# Fitting a helical minibinder to a bacterial SCO family protein

The site on this bacterial SCO family protein posed a mixed chemical problem. Nonpolar side chains lay exposed along its helices, with charged residues and loop backbone groups close by. A binder had to cover the greasy surface while compensating any polar group it cut off from water.

Target sequence: MPASFADMPAAERRRRRFLNVALTTHEGKTVRFYDDLIKDKTVLLNFFYTNCVNEAVCPLTTANLVRVQKLLAPRVGRDVFIYSITLDPEHDTPNVLAKYARAFEIKPGWLFLTGKPEDIEALRRSLGYASPNPVEDKDRSQHIGMLRMGIEPLERWAACASLVRPEWIVQSLVRLEPRQAAQQERHGGKSRL

Starting binder, 63 residues: NKKKRKMKKEIYELIDKLKNPKNRRRIRRFLRWDEEGEDPPIEDLEPILKVVKMLLKKEKKKR

A model of the two together, with the target as the first chain:
């Protein structure tokens, strides 16, 4: 219903753009993707899997995000949140993710997430982690190495490679912020890094 | 600086033990990003050391 959709409150239209699937955090808590993780938040997210043994991309992305977390401190856990979502939910249970996360210095505001395989597959495609080539789309290694970032209430979203300098990742996120917030960040010391 | 140099040396020694050349190249490139003028702080090296150790452990399980 185009007219019905156009009459919908803005908050409801924003919600309908996302799949509000259930996920489970590395701490064992059930969360809803939109309602709990995305709504009214500034976010960085990526897909990964712990059995990425033949490629260093997943663990190096995690290591790079530790550096990003440091550069964005103290915002992570306050107004910026990081979500790393597994592509291999059958192997990557909450306990496996917790063990993986303990290998790194994860602070509050960064969650490792698993869920039902069909929900994970739908979610990654909805977030642009998809290929029109069905052979490539099924290949999990095609969906790692990219970060998505955004400010949900402003409907501003961007992407960048995950294995670039952490300062570039931070700059890409800050570029999405309103001019006054970006200036405040620079004077507050974070942009001086 | 003594602690940073020791950790960086350990990382490079462990990288050489990785069998997958693509992983060796990628991690070495990752370490060189901070090469322009300054050594990375020790907190930036610790996650990389953990990555190398994790990959080595996984390579041993496949053997």

All structures and outcomes here were computed, and none was tested by experiment. Each variant was made from, and compared with, the best design up to that point, called the reference.

## 1. E43M

Binder E43, in helix 3, lay against target K70. The E43M mutation decreased the binder's predicted affinity and was dropped. No reliable pose emerged, but methionine may have cost a useful negative charge beside the target's basic side chains.

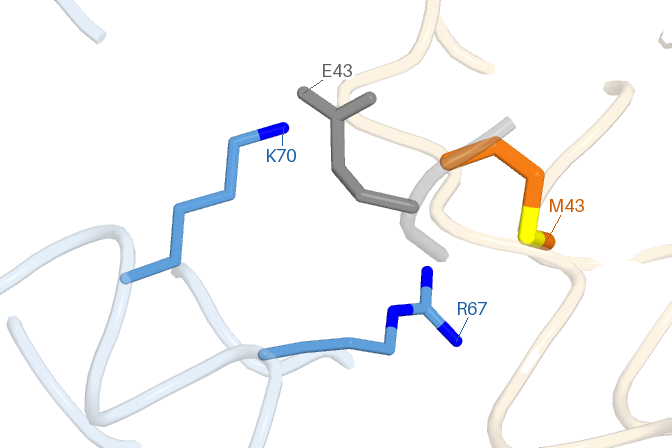
E43M laid onto the reference pose near target R67 and K70, with the old side chain gray, the new one orange and target residues blue. Throughout, dashed lines are the polar contacts of just the one model drawn; the discussion ignores those that don't recur across predictions.

## 2. D34P, E43D, D44S

Binder D34 grazed target R67 and R165, E43 rested on target K70, and D44 formed salt bridges with R67 and K70. All told, the variant was predicted to bind much as before, so the reference stayed. S44 only brushed R67, while D43 took over both bridges, suggesting that one acid could stand in for its neighbor.

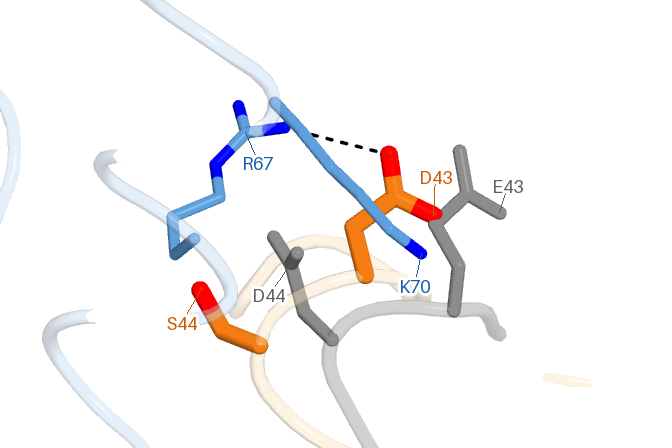
E43D and D44S with target R67 and K70.

## 3. E43M, V51L

Binder E43 touched target K70, while V51, further along helix 3, sat against target P59, L60 and F104. The pair of mutations left the modelled hold far looser and was discarded. The binder could not be placed with confidence. Since E43M alone had cost less, leucine probably added harm, perhaps by crowding a space that fitted valine.

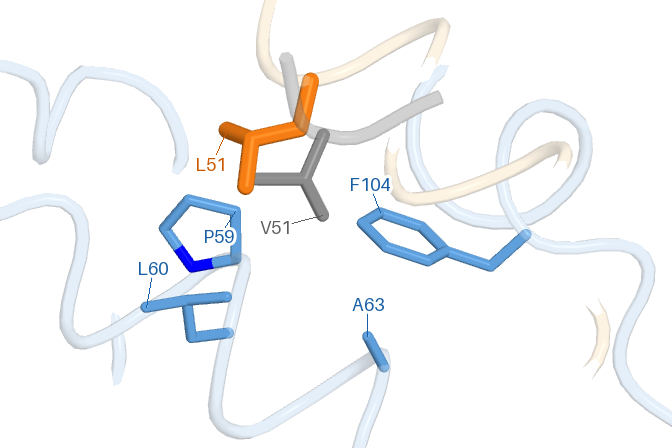
V51L with target P59, L60, A63 and F104.

## 4. N23Q, L55I, K58E

Binder N23 and K58 hydrogen-bonded to the target backbone at A56 and T50, respectively, and binder L55 leaned on A56. With these mutations, the binder was expected to bind less avidly, and they were set aside. Q23 bonded to the backbone of target V53 instead, I55 scarcely reached A56, and E58 lacked the T50 bond. A new bond from binder R26 to the backbone of target E55 apparently did not compensate.

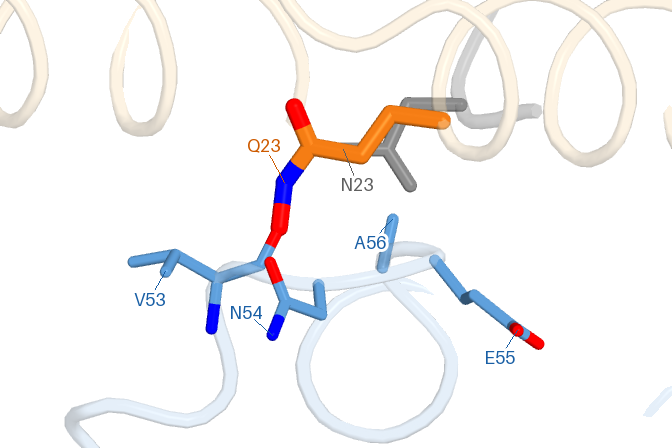
N23Q with target V53, N54, E55 and A56.

## 5. R26F, E43R, K62N

Binder R26 lay across target V57, L60 and L163, E43 met target K70, and K62 touched target V53 and hydrogen-bonded to N54. The variant's computed affinity was lower than that of the reference, which was retained. Without a trustworthy pose the cause stayed open, though R43 may have been repelled by target R67 and K70.

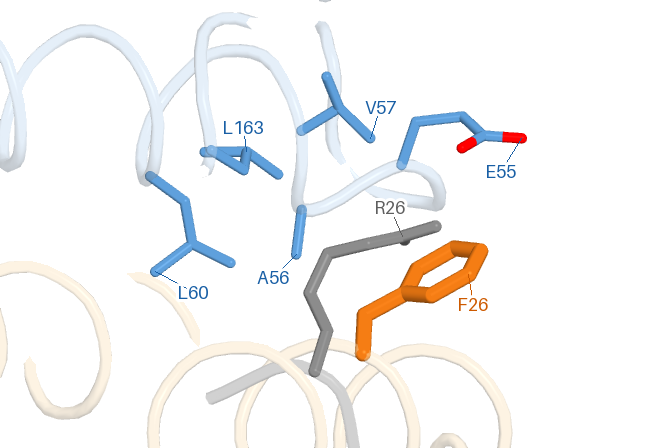
R26F with target V57, L60 and L163.

## 6. D34L

Binder D34, in helix 2, made only glancing contact with target R67 and R165. The D34L mutation increased predicted affinity, and this variant became the reference. L34 settled against R165 and hydrogen-bonded to it through its own backbone, although binder W33 lost contact with target P166. An uncharged side chain was probably easier to bury along the arginine's hydrocarbon stem than a short, well-hydrated acid.

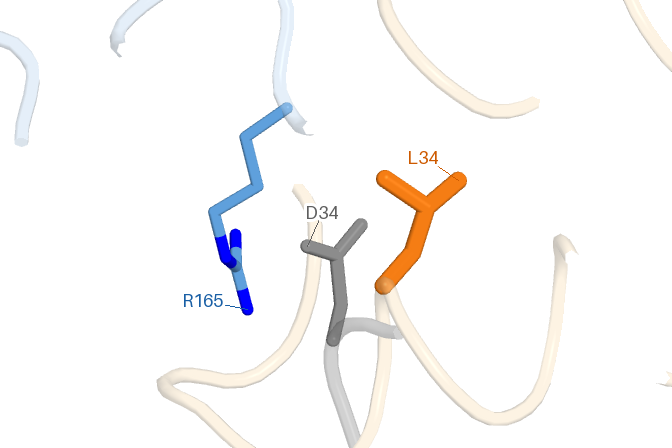
D34L beside target R165, with the old binder laid onto the new pose.

## 7. F30Y

In the new reference, binder F30 of helix 2 rested on target L163 and V164. Overall, the F30Y variant bound about as well in the prediction and was not adopted. Y30 lay against target L60 and N64 and hydrogen-bonded to the latter. Losses elsewhere, including the packing of binder L34 on target R165, may have offset that bond.

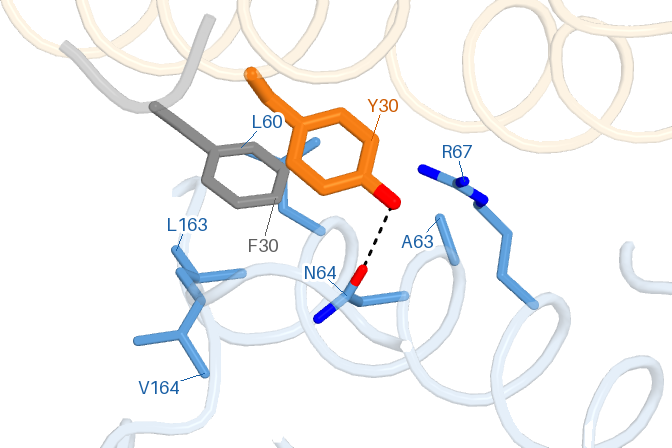
F30Y with target L60, N64, L163 and V164.

## 8. R26Y

Binder R26, in helix 2, contacted target V57. R26Y left the predicted hold looser, so arginine stayed. Tyrosine still touched V57, and the contacts did not explain the decline. The loss of positive charge near target E55 was one possibility.

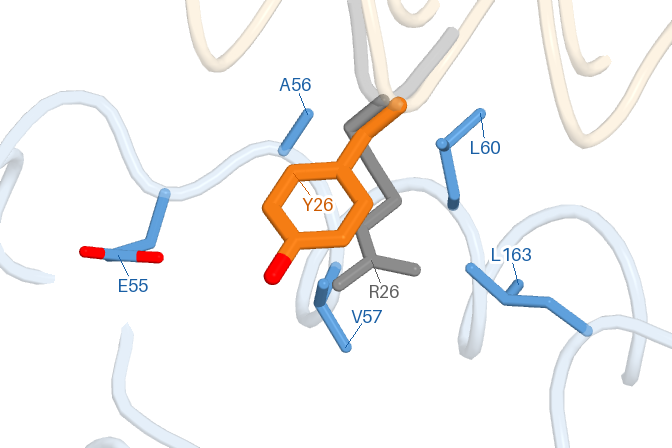
R26Y with target E55, A56, V57 and L60.

## 9. N20L, P47F, V51Q

Binder N20, in a loop, hydrogen-bonded to target N54, P47 sat on target A63, and V51 met target P59, L60 and F104. The variant's modelled affinity was far lower than the reference's, and it was discarded. No dependable pose was found. A bulky ring at 47 or a polar amide at 51 could have spoiled the close nonpolar fit, but no mutation was isolated.

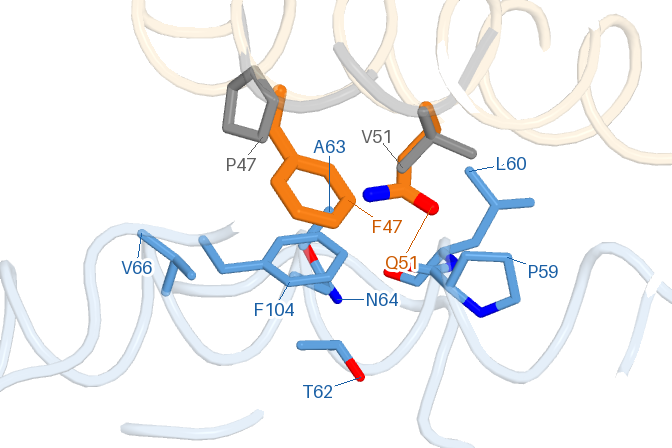
P47F and V51Q laid onto the reference pose near target P59, L60, A63, V66 and F104.

## 10. L34Q, P41Y, K50E

Binder L34 lay along target R165, whereas P41 just reached target R67 and K50 skimmed target A103, F104 and E105. Together the mutations did not appreciably alter predicted affinity, and the reference stood. Y41 and E50 made little contact. Q34 still lay on R165 and hydrogen-bonded to target R67 and the backbone of L163 and V164, suggesting that a neutral polar side chain could also serve here.

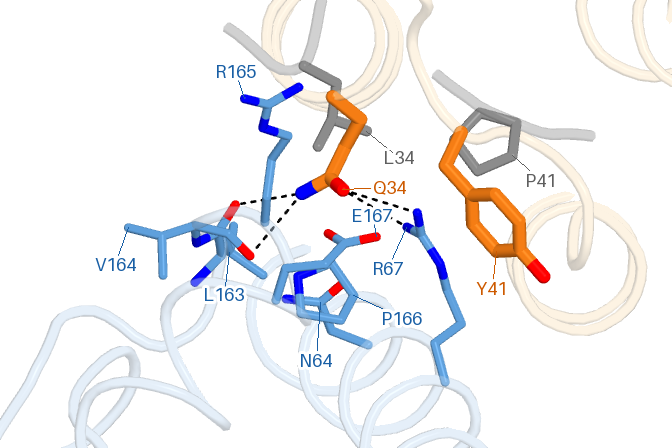
L34Q and P41Y with target R67, L163, V164, R165 and E167.

## 11. F30L

The ring of binder F30 covered target L163 and V164. All told, the F30L variant was predicted to bind more weakly and was dropped. Leucine kept L163 but lost V164, probably because it spanned less of this surface than an aromatic ring.

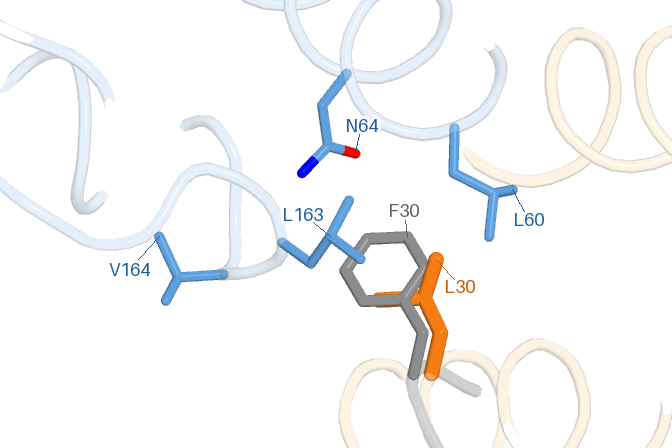
F30L with target L60, N64, L163 and V164.

## 12. L34D, V51F

Binder L34 pressed on target R165, and V51 nestled among target P59, L60 and F104. These mutations left the computed hold far looser, and neither was kept. The pose was uncertain. L34D reversed an earlier gain, and phenylalanine was plausibly too large for position 51, as leucine and glutamine may have been.

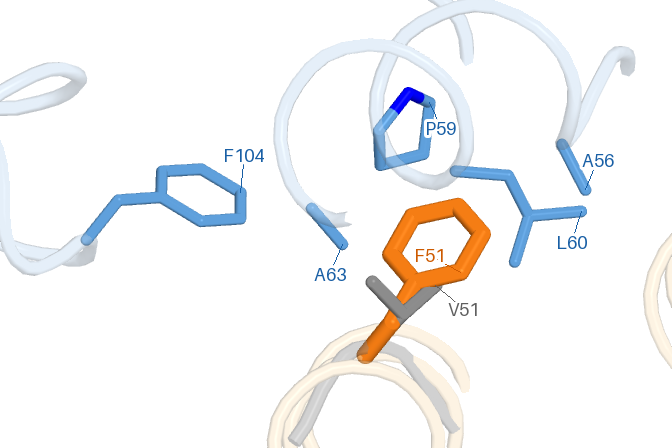
V51F laid onto the reference pose near target P59, L60, A63 and F104.

## 13. E43I

Binder E43 lay against target R67 in this reference. With E43I, the binder was expected to bind less avidly, so glutamate remained. Isoleucine hardly reached R67, and binder D44 lost its salt bridge to that residue. As with methionine, a nonpolar side chain seemed ill suited to this basic patch.

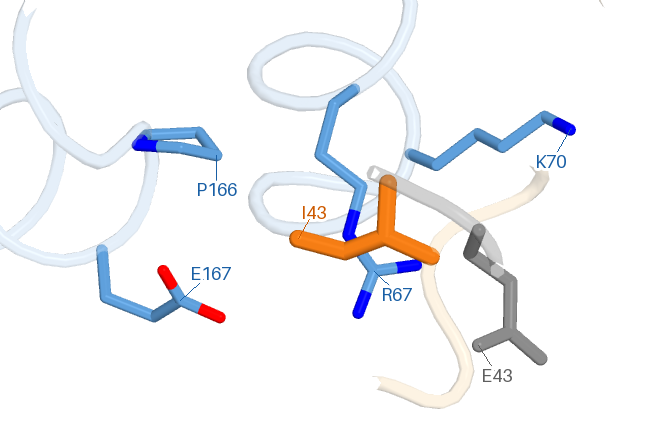
E43I with target R67, K70, P166 and E167.

## 14. N20S, W33M

Binder N20 hydrogen-bonded to target N54, and W33, in helix 2, touched target V164 and W168. The variant's predicted affinity was far higher, and it became the reference. S20 made no lasting contact, while M33 lay against target V164 and R165 and bonded to R165 through its backbone. Binder M54 and L55 regained contact with target Y100 and A56, respectively. Flexible methionine may have let the helices seat better, though its effect could not be separated from that of N20S.

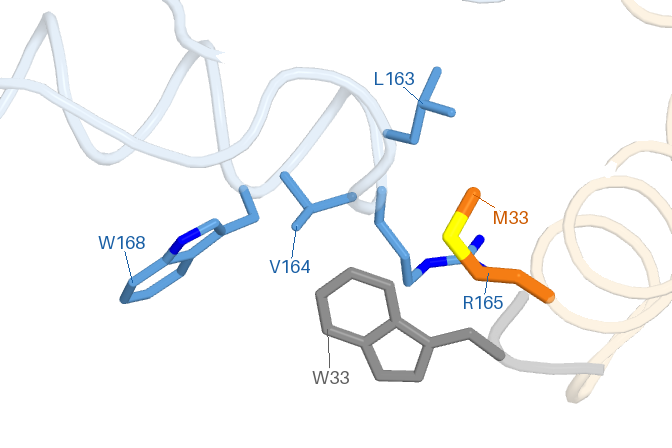
W33M with target L163, V164, R165 and W168.

## 15. F30Y, P41D, R63Q

Binder F30 now contacted target L60, N64 and L163, while the binder's loop residues P41 and R63 had no stable partner. Predicted affinity rose again, making this variant the reference. Y30 kept the ring's contacts and added a hydrogen bond to N64, binder D41 and E43 both formed salt bridges with target K70, and Q63 stayed free. F30Y alone had been neutral in an earlier background, so the new bridges were a plausible but unproven source of the gain.

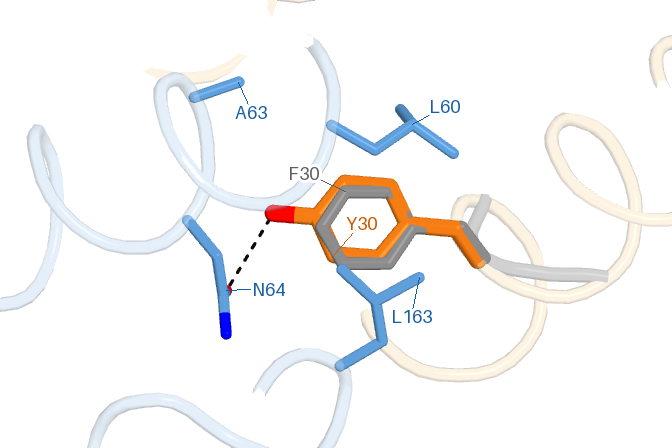
F30Y with target L60, A63, N64 and L163.

## 16. N23A

Binder N23, in helix 2, hydrogen-bonded to the backbone of target V53 and A56. The N23A mutation left predicted affinity essentially unaltered and was not adopted. Alanine lost both bonds, but binder S20 and R26 gained bonds to the backbone of target N54 and E55, respectively, which may have compensated.

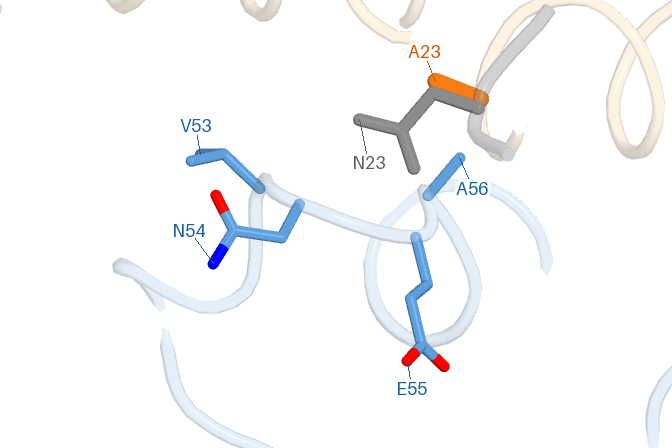
N23A with target V53, N54, E55 and A56.

## The resulting design and what the target wants

Variant 15 was the best overall, carrying N20S, F30Y, W33M, D34L, P41D and R63Q. Its interface was modelled with confidence, and it was predicted to bind far better than the starting design.

Final sequence: NKKKRKMKKEIYELIDKLKSPKNRRRIRRYLRMLEEGEDPDIEDLEPILKVVKMLLKKEKKKQ

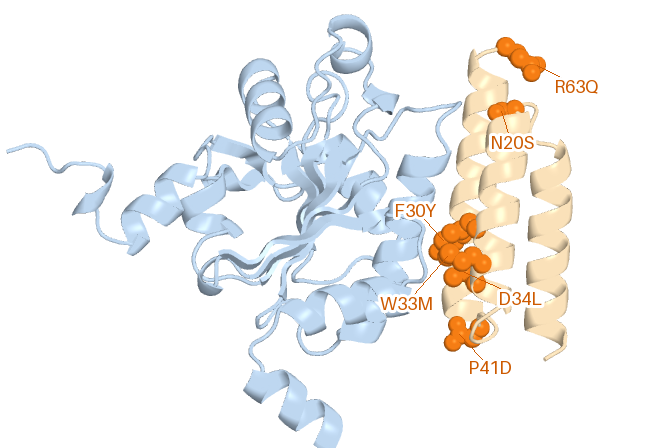
The final complex, with the target pale blue, the binder pale orange and side chains that differ from the start as orange spheres.

The predictions favored a compact nonpolar center, with binder I27, P47 and V51 covering target P59, L60, A63, V66 and F104, flanked by binder M54 and L55. Binder position 30 did best with an aromatic ring. Along target L163 to P166, the favored binder residues were methionine at 33, tested only together with S20, and an uncharged side chain at 34.

At the edges, the predictions favored acids at binder positions 41, 43 and 44 facing target R67 and K70, arginine at binder 26, and hydrogen bonds to the target backbone from T50 to A56, although the bonding partners could vary. The binder changes they argued against were nonpolar or basic residues at 43, aromatics at 26, leucine at 30, aspartate at 34 and, above all, side chains larger than valine at 51, each of which appeared in a combination that fared far worse.